Designing an antibody Fv against a Zitchvirus minor tail protein

The target is the minor tail protein of Zitchvirus, or possibly one domain of it: MMTPVTADEIAAFRKAGRGSELWWHAEYGAVPVRDPLPVGAVYLMPWDRAWFDQWGGDWSAAADQINGLLLAQGLIDDPDEADEAERIEP

The starting Fv, with each chain numbered sequentially: VH: QVQLVQSGAEVKKPGSSVKVSCKASGGTSRYAEFSWVRQAPGQGLEWMGGIRPSRGTANYAQKFQGRVTITADESTSTAYMELSSLRSEDTAVYYCARSKNFGFHFDFWGQGTLVTVSS VL: DIVMTQSPDSLAVSLGERATINCKSSQSYFEGLLADASPAWYQQKPGQPPKLLIYWADKRASGVPDRFSGSGSGTDFTLTISSLQAEDVAVYYCQQYFLLPLTFGQGTKVEIK

This is the structural model for those sequences.
């Protein structure tokens, strides 16, 4: 199960505040955590005001940056490839 | 195969505006970036801004804020860049460029549109 | 803005020899997965648009020969052409995509010595 990061998850991370960290898990998605961490989670980034400010509230764009890195690591599928595979099945 | 085809070259006077189009063919990618990058004669590459067709909100480099408008028409797979209050230093080749899903690096480039600003 | 500074501005290399292009960013990425990203690299020949060579650190774009490789970390990044070919004569640009606005290096012209 592969769960891309969503705009709502970024918004929750912003709300969680300084001292939180964003982690990603294939089953649970992106989760702002302090403790404990799920087994198999990937550390994405610490909470950083400058990182949030650059997006001007466009959390979809912020999620796209992270999803690009997850895609590069093979942790999520390209939605176009997943859709194509499903469409081709008999 | 994604192909980007841009509108033709333009000659403009200082103070006017130019609108360049970029039509994508060969498929759609909902989360792909359409960006505009310009290159003045003999100079390097300069990102102007970009937009994703699924959102309609553009991001702009501060240098162009207030002079550039980037839009997209998802139904025709066409992006547009309009640059106003033209001056001679805006003479450049204007490229549209497109990423793959979630990308901020550009896999696909248009042929470029030369905009010449002269009196 | 993140400033990308390439060196050298131009480079002359004999056919079959190694070409090395450096790119330095004015700041590094954050910790975690975000810190593992590297800039993209582009090749541009006269009269042509740029062509993507390398993205996400060391991943080659489709159709790019394996003599092209990217490396580096922190603020210091390198594009290497292991055995220069005649068709590799071009200007090369690095591009950061860690923070908006997206920015390019000033370019490095590679010529045959």
């Amino acid at each position: 199960m592969m769960t891309p990061v969503t705009a709502d998850e970024i918004a929750a991370f912003r709300k969680a505040g300084r001292g939180s960290e964003l982690w990603w898990h294939a089953e649970y998605g992106a989760v702002p955590v302090r403790d404990p961490l799920p087994v198999g989670a990937v550390y994405l980034m610490p909470w950083d005001r400058a990182w949030f400010d650059q997006w001007g509230g466009d959390w979809s764009a912020a999620a796209d940056q992270i999803n690009g890195l997850l895609l590069a690591q093979g942790l999520i599928d390209d939605p176009d490839e997943a859709d194509e595979a499903e469409r081709i099945e008999p | 195969q994604v192909q980007l085809v841009q509108s033709g070259a333009e000659v403009k006077k200082p103070g006017s505006s130019v609108k360049v189009s970029c039509k994508a063919s060969g498929g759609t990618s909902r989360y792909a970036e359409f960006s505009w990058v310009r290159q003045a004669p003999g100079q390097g590459l300069e990102w102007m801004g970009g937009i994703r067709p699924s959102r309609g909100t553009a991001n702009y480099a501060q240098k162009f804020q207030g002079r550039v408008t980037i839009t997209a028409d998802e139904s025709t797979s066409t992006a547009y860049m309009e640059l106003s209050s033209l001056r001679s230093e805006d003479t450049a080749v204007y490229y549209c460029a497109r990423s793959k899903n979630f990308g901020f690096h550009f896999d696909f480039w248009g042929q470029g549109t030369l905009v010449t600003v002269s009196s | 803005d993140i400033v990308m500074t390439q060196s050298p501005d131009s480079l002359a290399v004999s056919l079959g020899e190694r070409a090395t292009i450096n790119c330095k960013s004015s700041q590094s990425y954050f910790e975690g997965l975000l810190a593992d990203a590297s800039p993209a690299w582009y090749q541009q020949k006269p009269g042509q648009p740029p062509k993507l060579l390398i993205y996400w650190a060391d991943k080659r774009a489709s159709g790019v020969p394996d003599r092209f490789s990217g490396s580096g970390s922190g603020t210091d990044f390198t594009l290497t052409i292991s055995s220069l070919q005649a068709e590799d004569v071009a200007v090369y640009y690095c591009q950061q995509y860690f923070l908006l606005p997206l920015t390019f290096g000033q370019g490095t012209k590679v010529e045959i010595k």

All structures and effects on binding described here come from computation, not experiment.

Trial 1. What heavy-chain Arg52Ile + Thr57Ile + Phe102Ser does to predicted binding is weaken it. Heavy-chain Ile52 still touches target Asp64 but cannot form the arginine's salt bridge. Heavy-chain Ser102 meets only target Gly68, whereas the phenylalanine covered target Asp64, Asn67 and Pro79. Hydrogen bonds to target Asp78 and Asp80 also disappear, and new packing by heavy-chain Tyr31 apparently fails to compensate. The starting design remains the current lead.

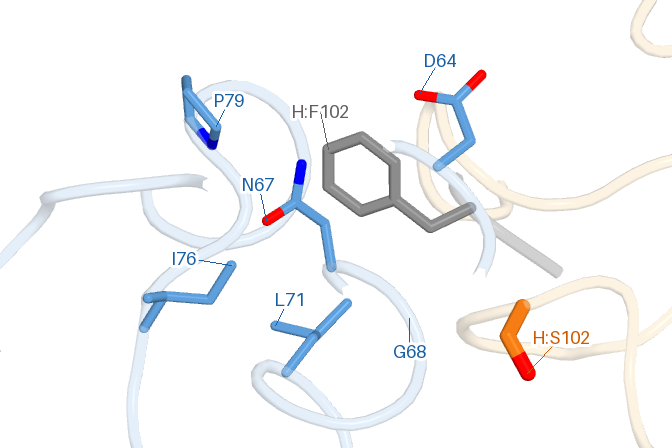
Heavy-chain Phe102Ser, with the old side chain gray, the new one orange, and target residues including Asp64, Gly68 and Pro79 blue. Here and below, any dashes link polar atoms that lie close in one sampled model; the text follows the consensus of the predictions, so the two can differ.

Trial 2. Relative to the current lead, heavy-chain Phe104Gly + light-chain Leu99Asp greatly weakens the modelled association. The phenylalanine lay against target Trp55, Asp64 and Gln65, and the leucine against target Gln54. Removing so much nonpolar surface is a plausible cause, but the variant cannot be placed reliably on the target, so its contacts are unknown.

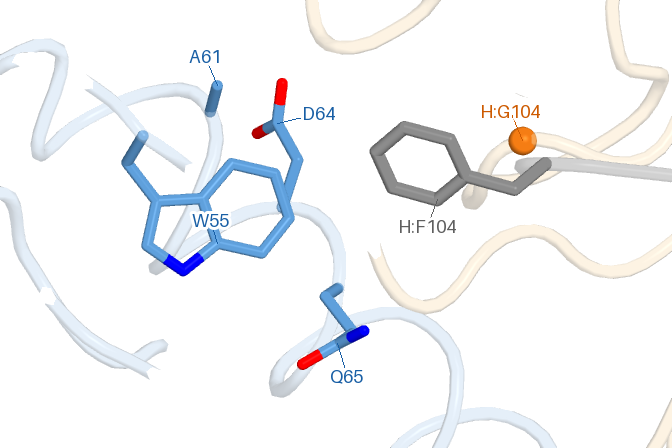
Heavy-chain Phe104Gly with target Trp55, Asp64 and Gln65.

Trial 3. Binding under heavy-chain Ser29Arg + Phe102Thr + light-chain Gly32Leu is predicted to be severely impaired. The changes remove a serine hydrogen-bonded to target Asp80, take away the ring at heavy-chain 102, and add bulk near target Tyr43 and Leu44. No dependable complex emerges to show which matters.

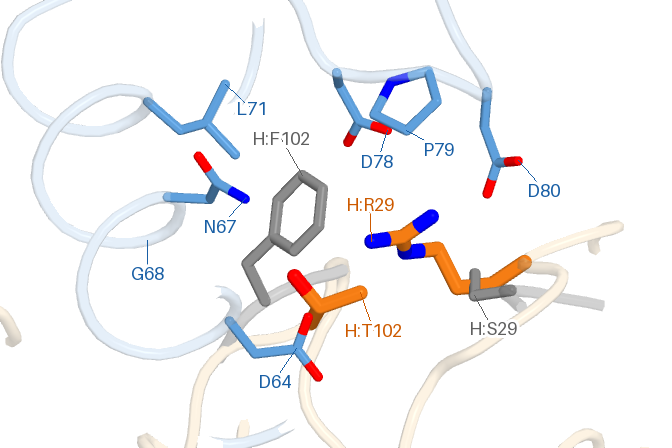
Heavy-chain Ser29Arg + Phe102Thr, laid onto the earlier pose, with target Asp64, Pro79 and Asp80.

Trial 4. With heavy-chain Arg55Leu + light-chain Leu100Gly, computed binding suffers. Heavy-chain 55 trades a salt bridge with target Asp58 for contact with target Ala61. Light-chain Gly100 keeps its backbone hydrogen bond to target Gln54, which needs no side chain, but no longer reaches target Trp55. Either loss could contribute, as could hydrogen bonds lost elsewhere.

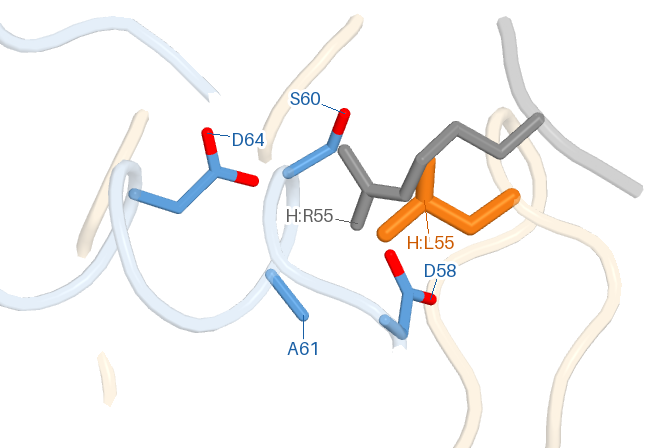
Heavy-chain Arg55Leu with target Asp58 and Ala61.

Trial 5. In terms of predicted binding, heavy-chain Arg52Ile + Asn101Pro + Phe102Ser is a large step backward. Two changes recur from trial 1, while proline replaces an asparagine hydrogen-bonded to target Asp78 and Asp80. Proline may also distort the loop, though there is no trustworthy structure to check this against.

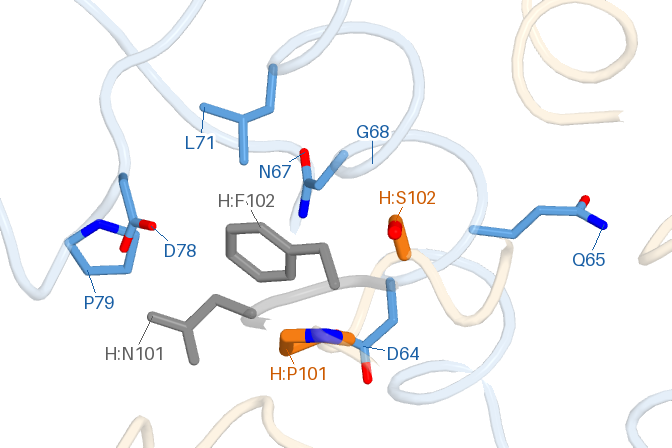
Heavy-chain Asn101Pro + Phe102Ser, laid onto the earlier pose, with target Asp64, Asp78 and Pro79.

Trial 6. Following heavy-chain Arg52Ile + Arg55Ser + light-chain Pro39Leu, the Fv is expected to bind much more strongly, and this variant becomes the current lead. Both arginine salt bridges go and the Fv shifts, setting heavy-chain Ile52 against target Trp55 and heavy-chain Ser55 against target Asp58. Contacts with target Asp78, Pro79 and Asp80 are lost, while heavy-chain Asn59 bonds to the backbone of target Gln54 and the light chain gains packing on target Val42 and Pro46. Shorter side chains may permit a better fit, although light-chain Leu39, which makes no lasting contact, could act through loop shape.

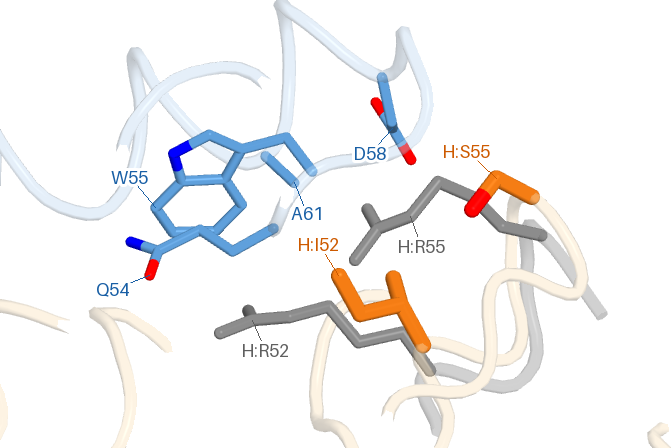
Heavy-chain Arg52Ile + Arg55Ser with target Trp55 and Asp58, the old binder laid onto the new pose.

Trial 7. What heavy-chain Phe104Tyr + light-chain Phe30His + Phe98His does to modelled binding is weaken it sharply. Heavy-chain Tyr104 stays on target Trp55 and adds a hydrogen bond to the backbone of target Ala61. However, light-chain 30 leaves target Pro46 and Asp48, and light-chain 98 leaves target Met45 and Trp51. Several contacts gained in trial 6 also vanish, suggesting that the more polar rings together unsettle that fit.

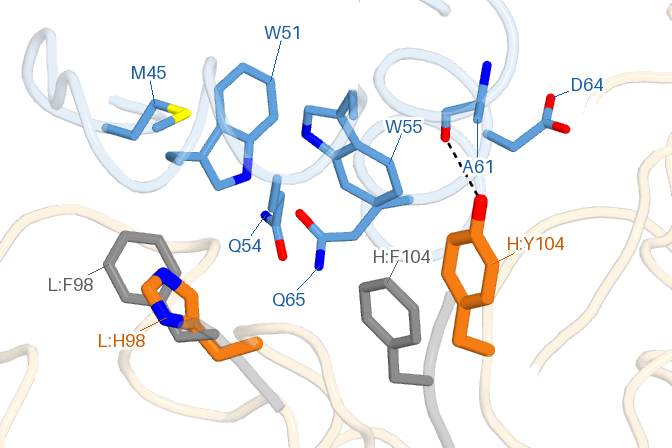
Heavy-chain Phe104Tyr + light-chain Phe98His with target Met45, Trp51, Trp55 and Ala61.

Trial 8. Relative to the current lead, heavy-chain Tyr31Lys + light-chain Phe30His + Trp56Leu greatly weakens the predicted association. Light-chain Trp56 spanned target Gln65, Gly68, Leu69 and Ala72, a helical face whose small residues leave room for a broad ring; leucine reaches only the last two. Light-chain His30 again disengages, and the Fv shifts. Heavy-chain 31 only grazes the target before and after, making the light-chain changes the likelier causes.

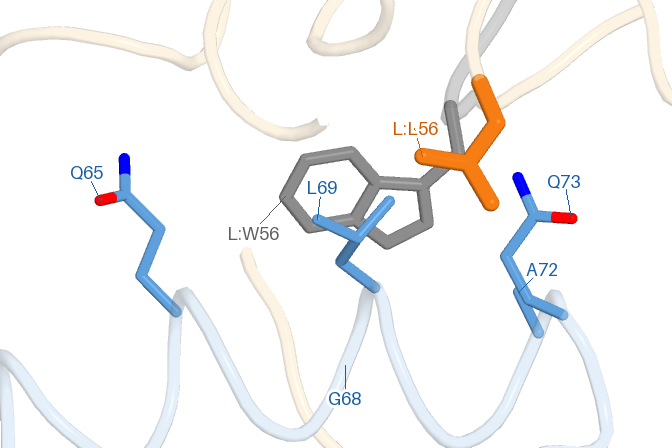
Light-chain Trp56Leu with target Gln65, Gly68, Leu69 and Ala72.

Trial 9. Computed binding under light-chain Gly32Leu + Leu34Gln is heavily impaired. Light-chain Leu34 paired its backbone with target Leu44 and rested among target Trp51, Ile66 and Leu69; the polar glutamine holds none of these. Light-chain Leu32 takes over part of that patch as the Fv shifts, but apparently cannot replace the original anchor.

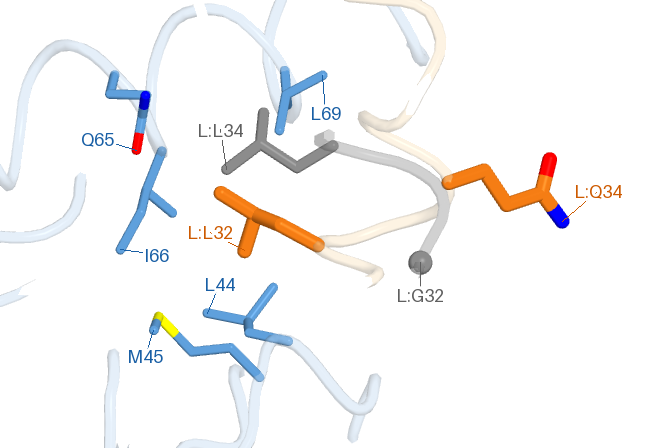
Light-chain Gly32Leu + Leu34Gln with target Leu44, Ile66 and Leu69, the old binder laid onto the new pose.

Trial 10. As for heavy-chain Tyr31Ala + light-chain Phe98Leu, predicted binding is essentially unaffected, and the current lead stays. The tyrosine had little contact to lose. Light-chain Leu98 gives up packing on target Met45 and Trp51, but light-chain Phe30 picks up that methionine, perhaps offsetting the loss.

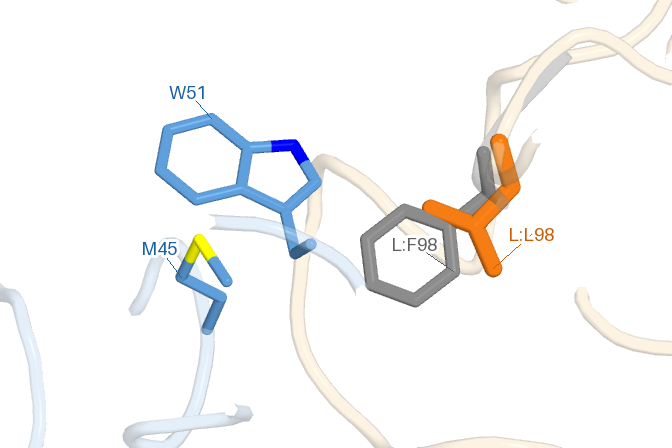
Light-chain Phe98Leu with target Met45 and Trp51.

Trial 11. In terms of modelled binding, heavy-chain Phe102Ser + light-chain Leu100Val is an improvement, and both changes enter the current lead. Where the phenylalanine lay against target Asp64 and Gly68, serine hydrogen-bonds to the backbone of target Ala61 and, through its own backbone, to target Asp64. Heavy-chain Tyr31 settles onto target Ser60 and Ala61, while light-chain Val100 retains the contacts with target Gln54. Since the same serine appeared in weaker variants in trials 1 and 5, its value may depend on the pose and accompanying changes.

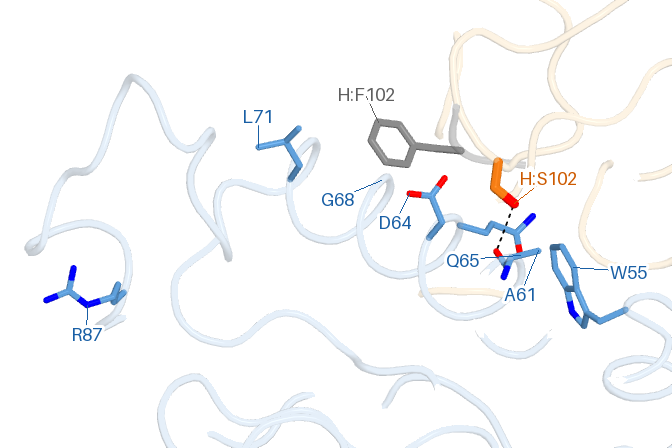
Heavy-chain Phe102Ser with target Ala61, Asp64 and Gly68.

Trial 12. Following heavy-chain Tyr31Lys + Thr57Ile, the Fv is predicted to bind about as strongly as before, and neither change is kept. Lysine forms a salt bridge with target Asp64 and a hydrogen bond to target Ser60. These gains may be cancelled as heavy-chain 57 leaves target Trp55 and heavy-chain Ser102 loses its backbone bond to target Asp64.

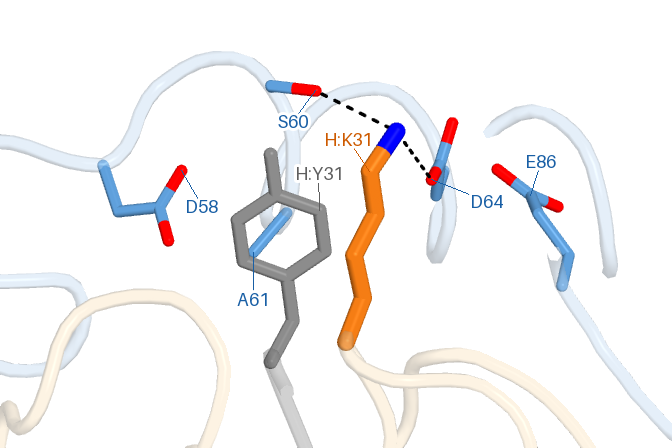
Heavy-chain Tyr31Lys with target Ser60, Ala61 and Asp64.

Trial 13. What heavy-chain Thr57Ile + Asn101Tyr + light-chain Tyr97Thr does to computed binding is leave it much as it is, so the current lead stands. Heavy-chain Tyr101 gains packing on target Leu71, possibly balancing contacts lost between heavy-chain 57 and target Trp55, and between light-chain Phe98 and target Met45. Light-chain 97 only brushes target Gln65 with either side chain.

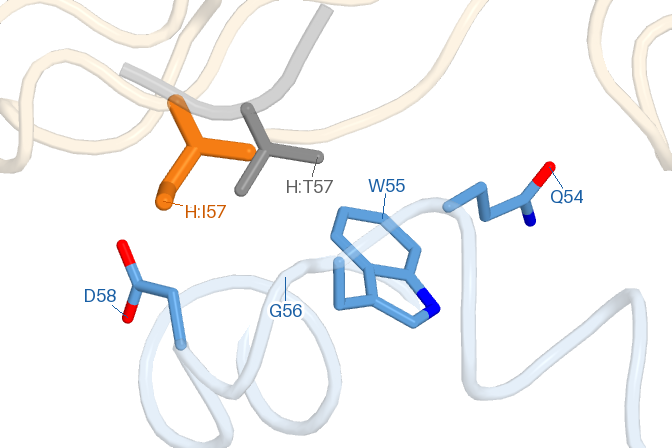
Heavy-chain Thr57Ile with target Trp55 and Gly56.

Trial 14. Relative to the current lead, heavy-chain Tyr31Leu + light-chain Leu33Ile + Leu34His weakens the predicted association. Backbone pairing with the target strand survives, but light-chain Ile33 loses target Gln73, and light-chain His34 loses target Trp51 while gaining target Met45 and a hydrogen bond to target Gln65. Heavy-chain Leu31 disengages, and heavy-chain Ser102 loses its hydrogen bonds. Histidine may suit the nonpolar patch less well than leucine, though the cost could lie in either chain.

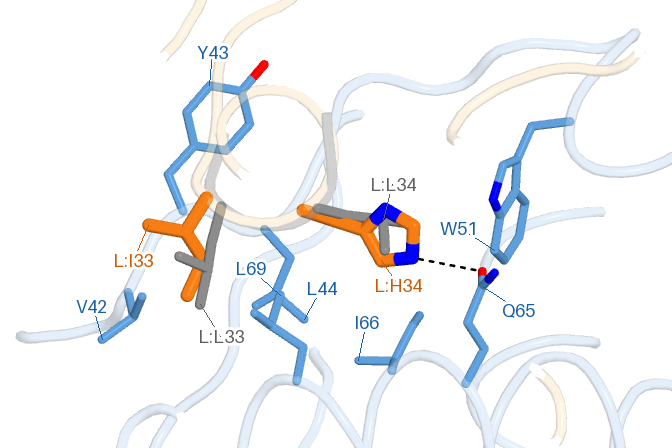
Light-chain Leu33Ile + Leu34His with target Leu44, Trp51, Gln65 and Leu69.

Trial 15. Modelled binding under heavy-chain Tyr31Lys + light-chain Lys59Ile + Tyr97Thr is roughly preserved, and the changes are not carried forward. Heavy-chain Lys31 again pairs with target Asp64 as the backbone bond from heavy-chain Ser102 disappears, suggesting an exchange of partners. Light-chain Ile59 still touches target Ala72 but cannot reproduce the lysine's hydrogen bond to its backbone.

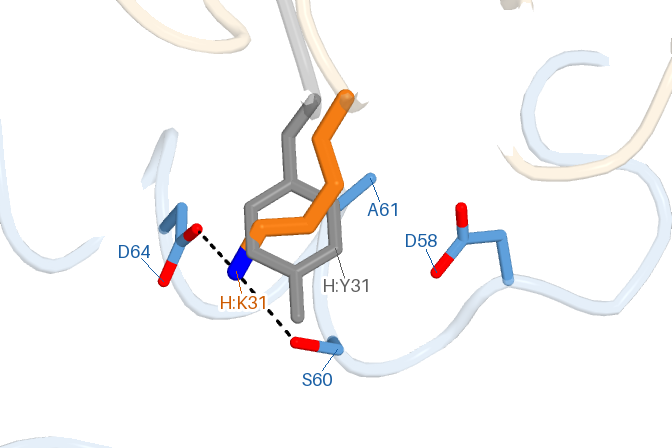
Heavy-chain Tyr31Lys with target Asp58, Ser60 and Asp64.

Trial 16. With heavy-chain Ser102Asn + light-chain Tyr29Glu, predicted binding is about the same, and the current lead is retained. Asparagine keeps contact with target Asp64 without the serine's hydrogen bonds, which suggests that those bonds alone do not explain the gain in trial 11. Light-chain 29 loses only a glancing contact with target Asp48.

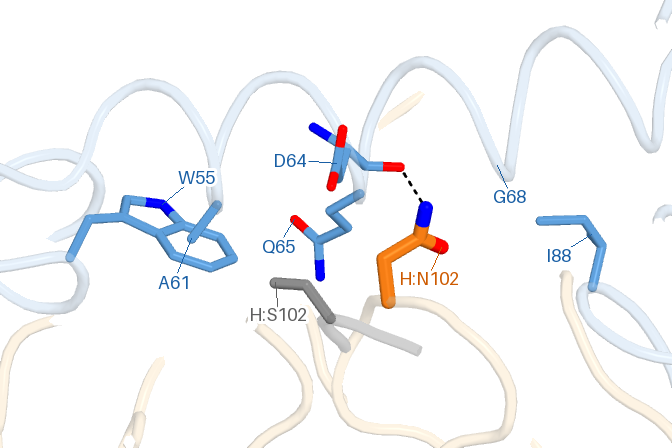
Heavy-chain Ser102Asn with target Ala61 and Asp64.

The best design overall comes from trial 11 and is predicted to bind far better than the start. It carries heavy-chain Arg52Ile + Arg55Ser + Phe102Ser + light-chain Pro39Leu + Leu100Val: VH: QVQLVQSGAEVKKPGSSVKVSCKASGGTSRYAEFSWVRQAPGQGLEWMGGIIPSSGTANYAQKFQGRVTITADESTSTAYMELSSLRSEDTAVYYCARSKNSGFHFDFWGQGTLVTVSS VL: DIVMTQSPDSLAVSLGERATINCKSSQSYFEGLLADASLAWYQQKPGQPPKLLIYWADKRASGVPDRFSGSGSGTDFTLTISSLQAEDVAVYYCQQYFLVPLTFGQGTKVEIK

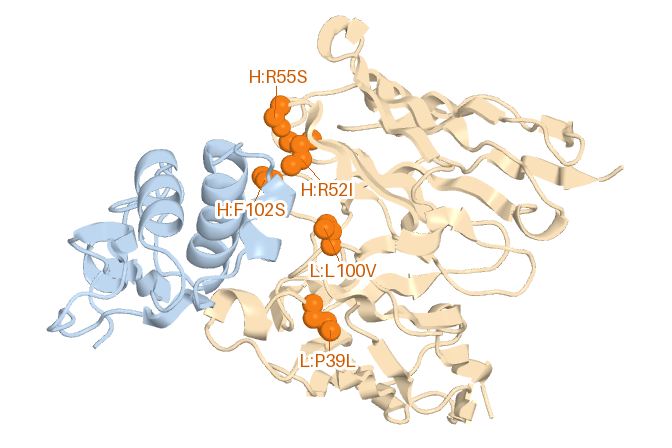
The whole final complex, with the target pale blue, the binder pale orange and side chains that differ from the start as orange spheres.

The predictions favor a binder that covers the nonpolar surface formed by the target's strand and neighboring helices. Light-chain Leu33 and Leu34 pair with the strand's backbone, and their side chains together reach target Val42, Leu44, Trp51, Ile66 and Leu69. Light-chain Trp56 supplies a broad ring over target Gly68 and Ala72, while heavy-chain Ile52 and Phe104 give target Trp55 nonpolar partners. Heavy-chain Asn59 and the backbone of light-chain Val100 hydrogen-bond to target Gln54. Near target Asp58 and Asp64, the favored pose uses compact polar residues: serine at heavy-chain 55, and serine or asparagine at heavy-chain 102.

The predictions disfavor combinations that put polar residues at light-chain 34, histidine at light-chain 30, leucine at light-chain 32 or 56, glycine at light-chain 100, or glycine or tyrosine at heavy-chain 104, although none of these changes is tested alone. Heavy-chain 31 and 57 and light-chain 29, 59 and 97 appear more tolerant. Salt bridges to the target's aspartates bring no evident advantage in the final pose, and the models favor keeping the nonpolar packing and backbone pairing intact.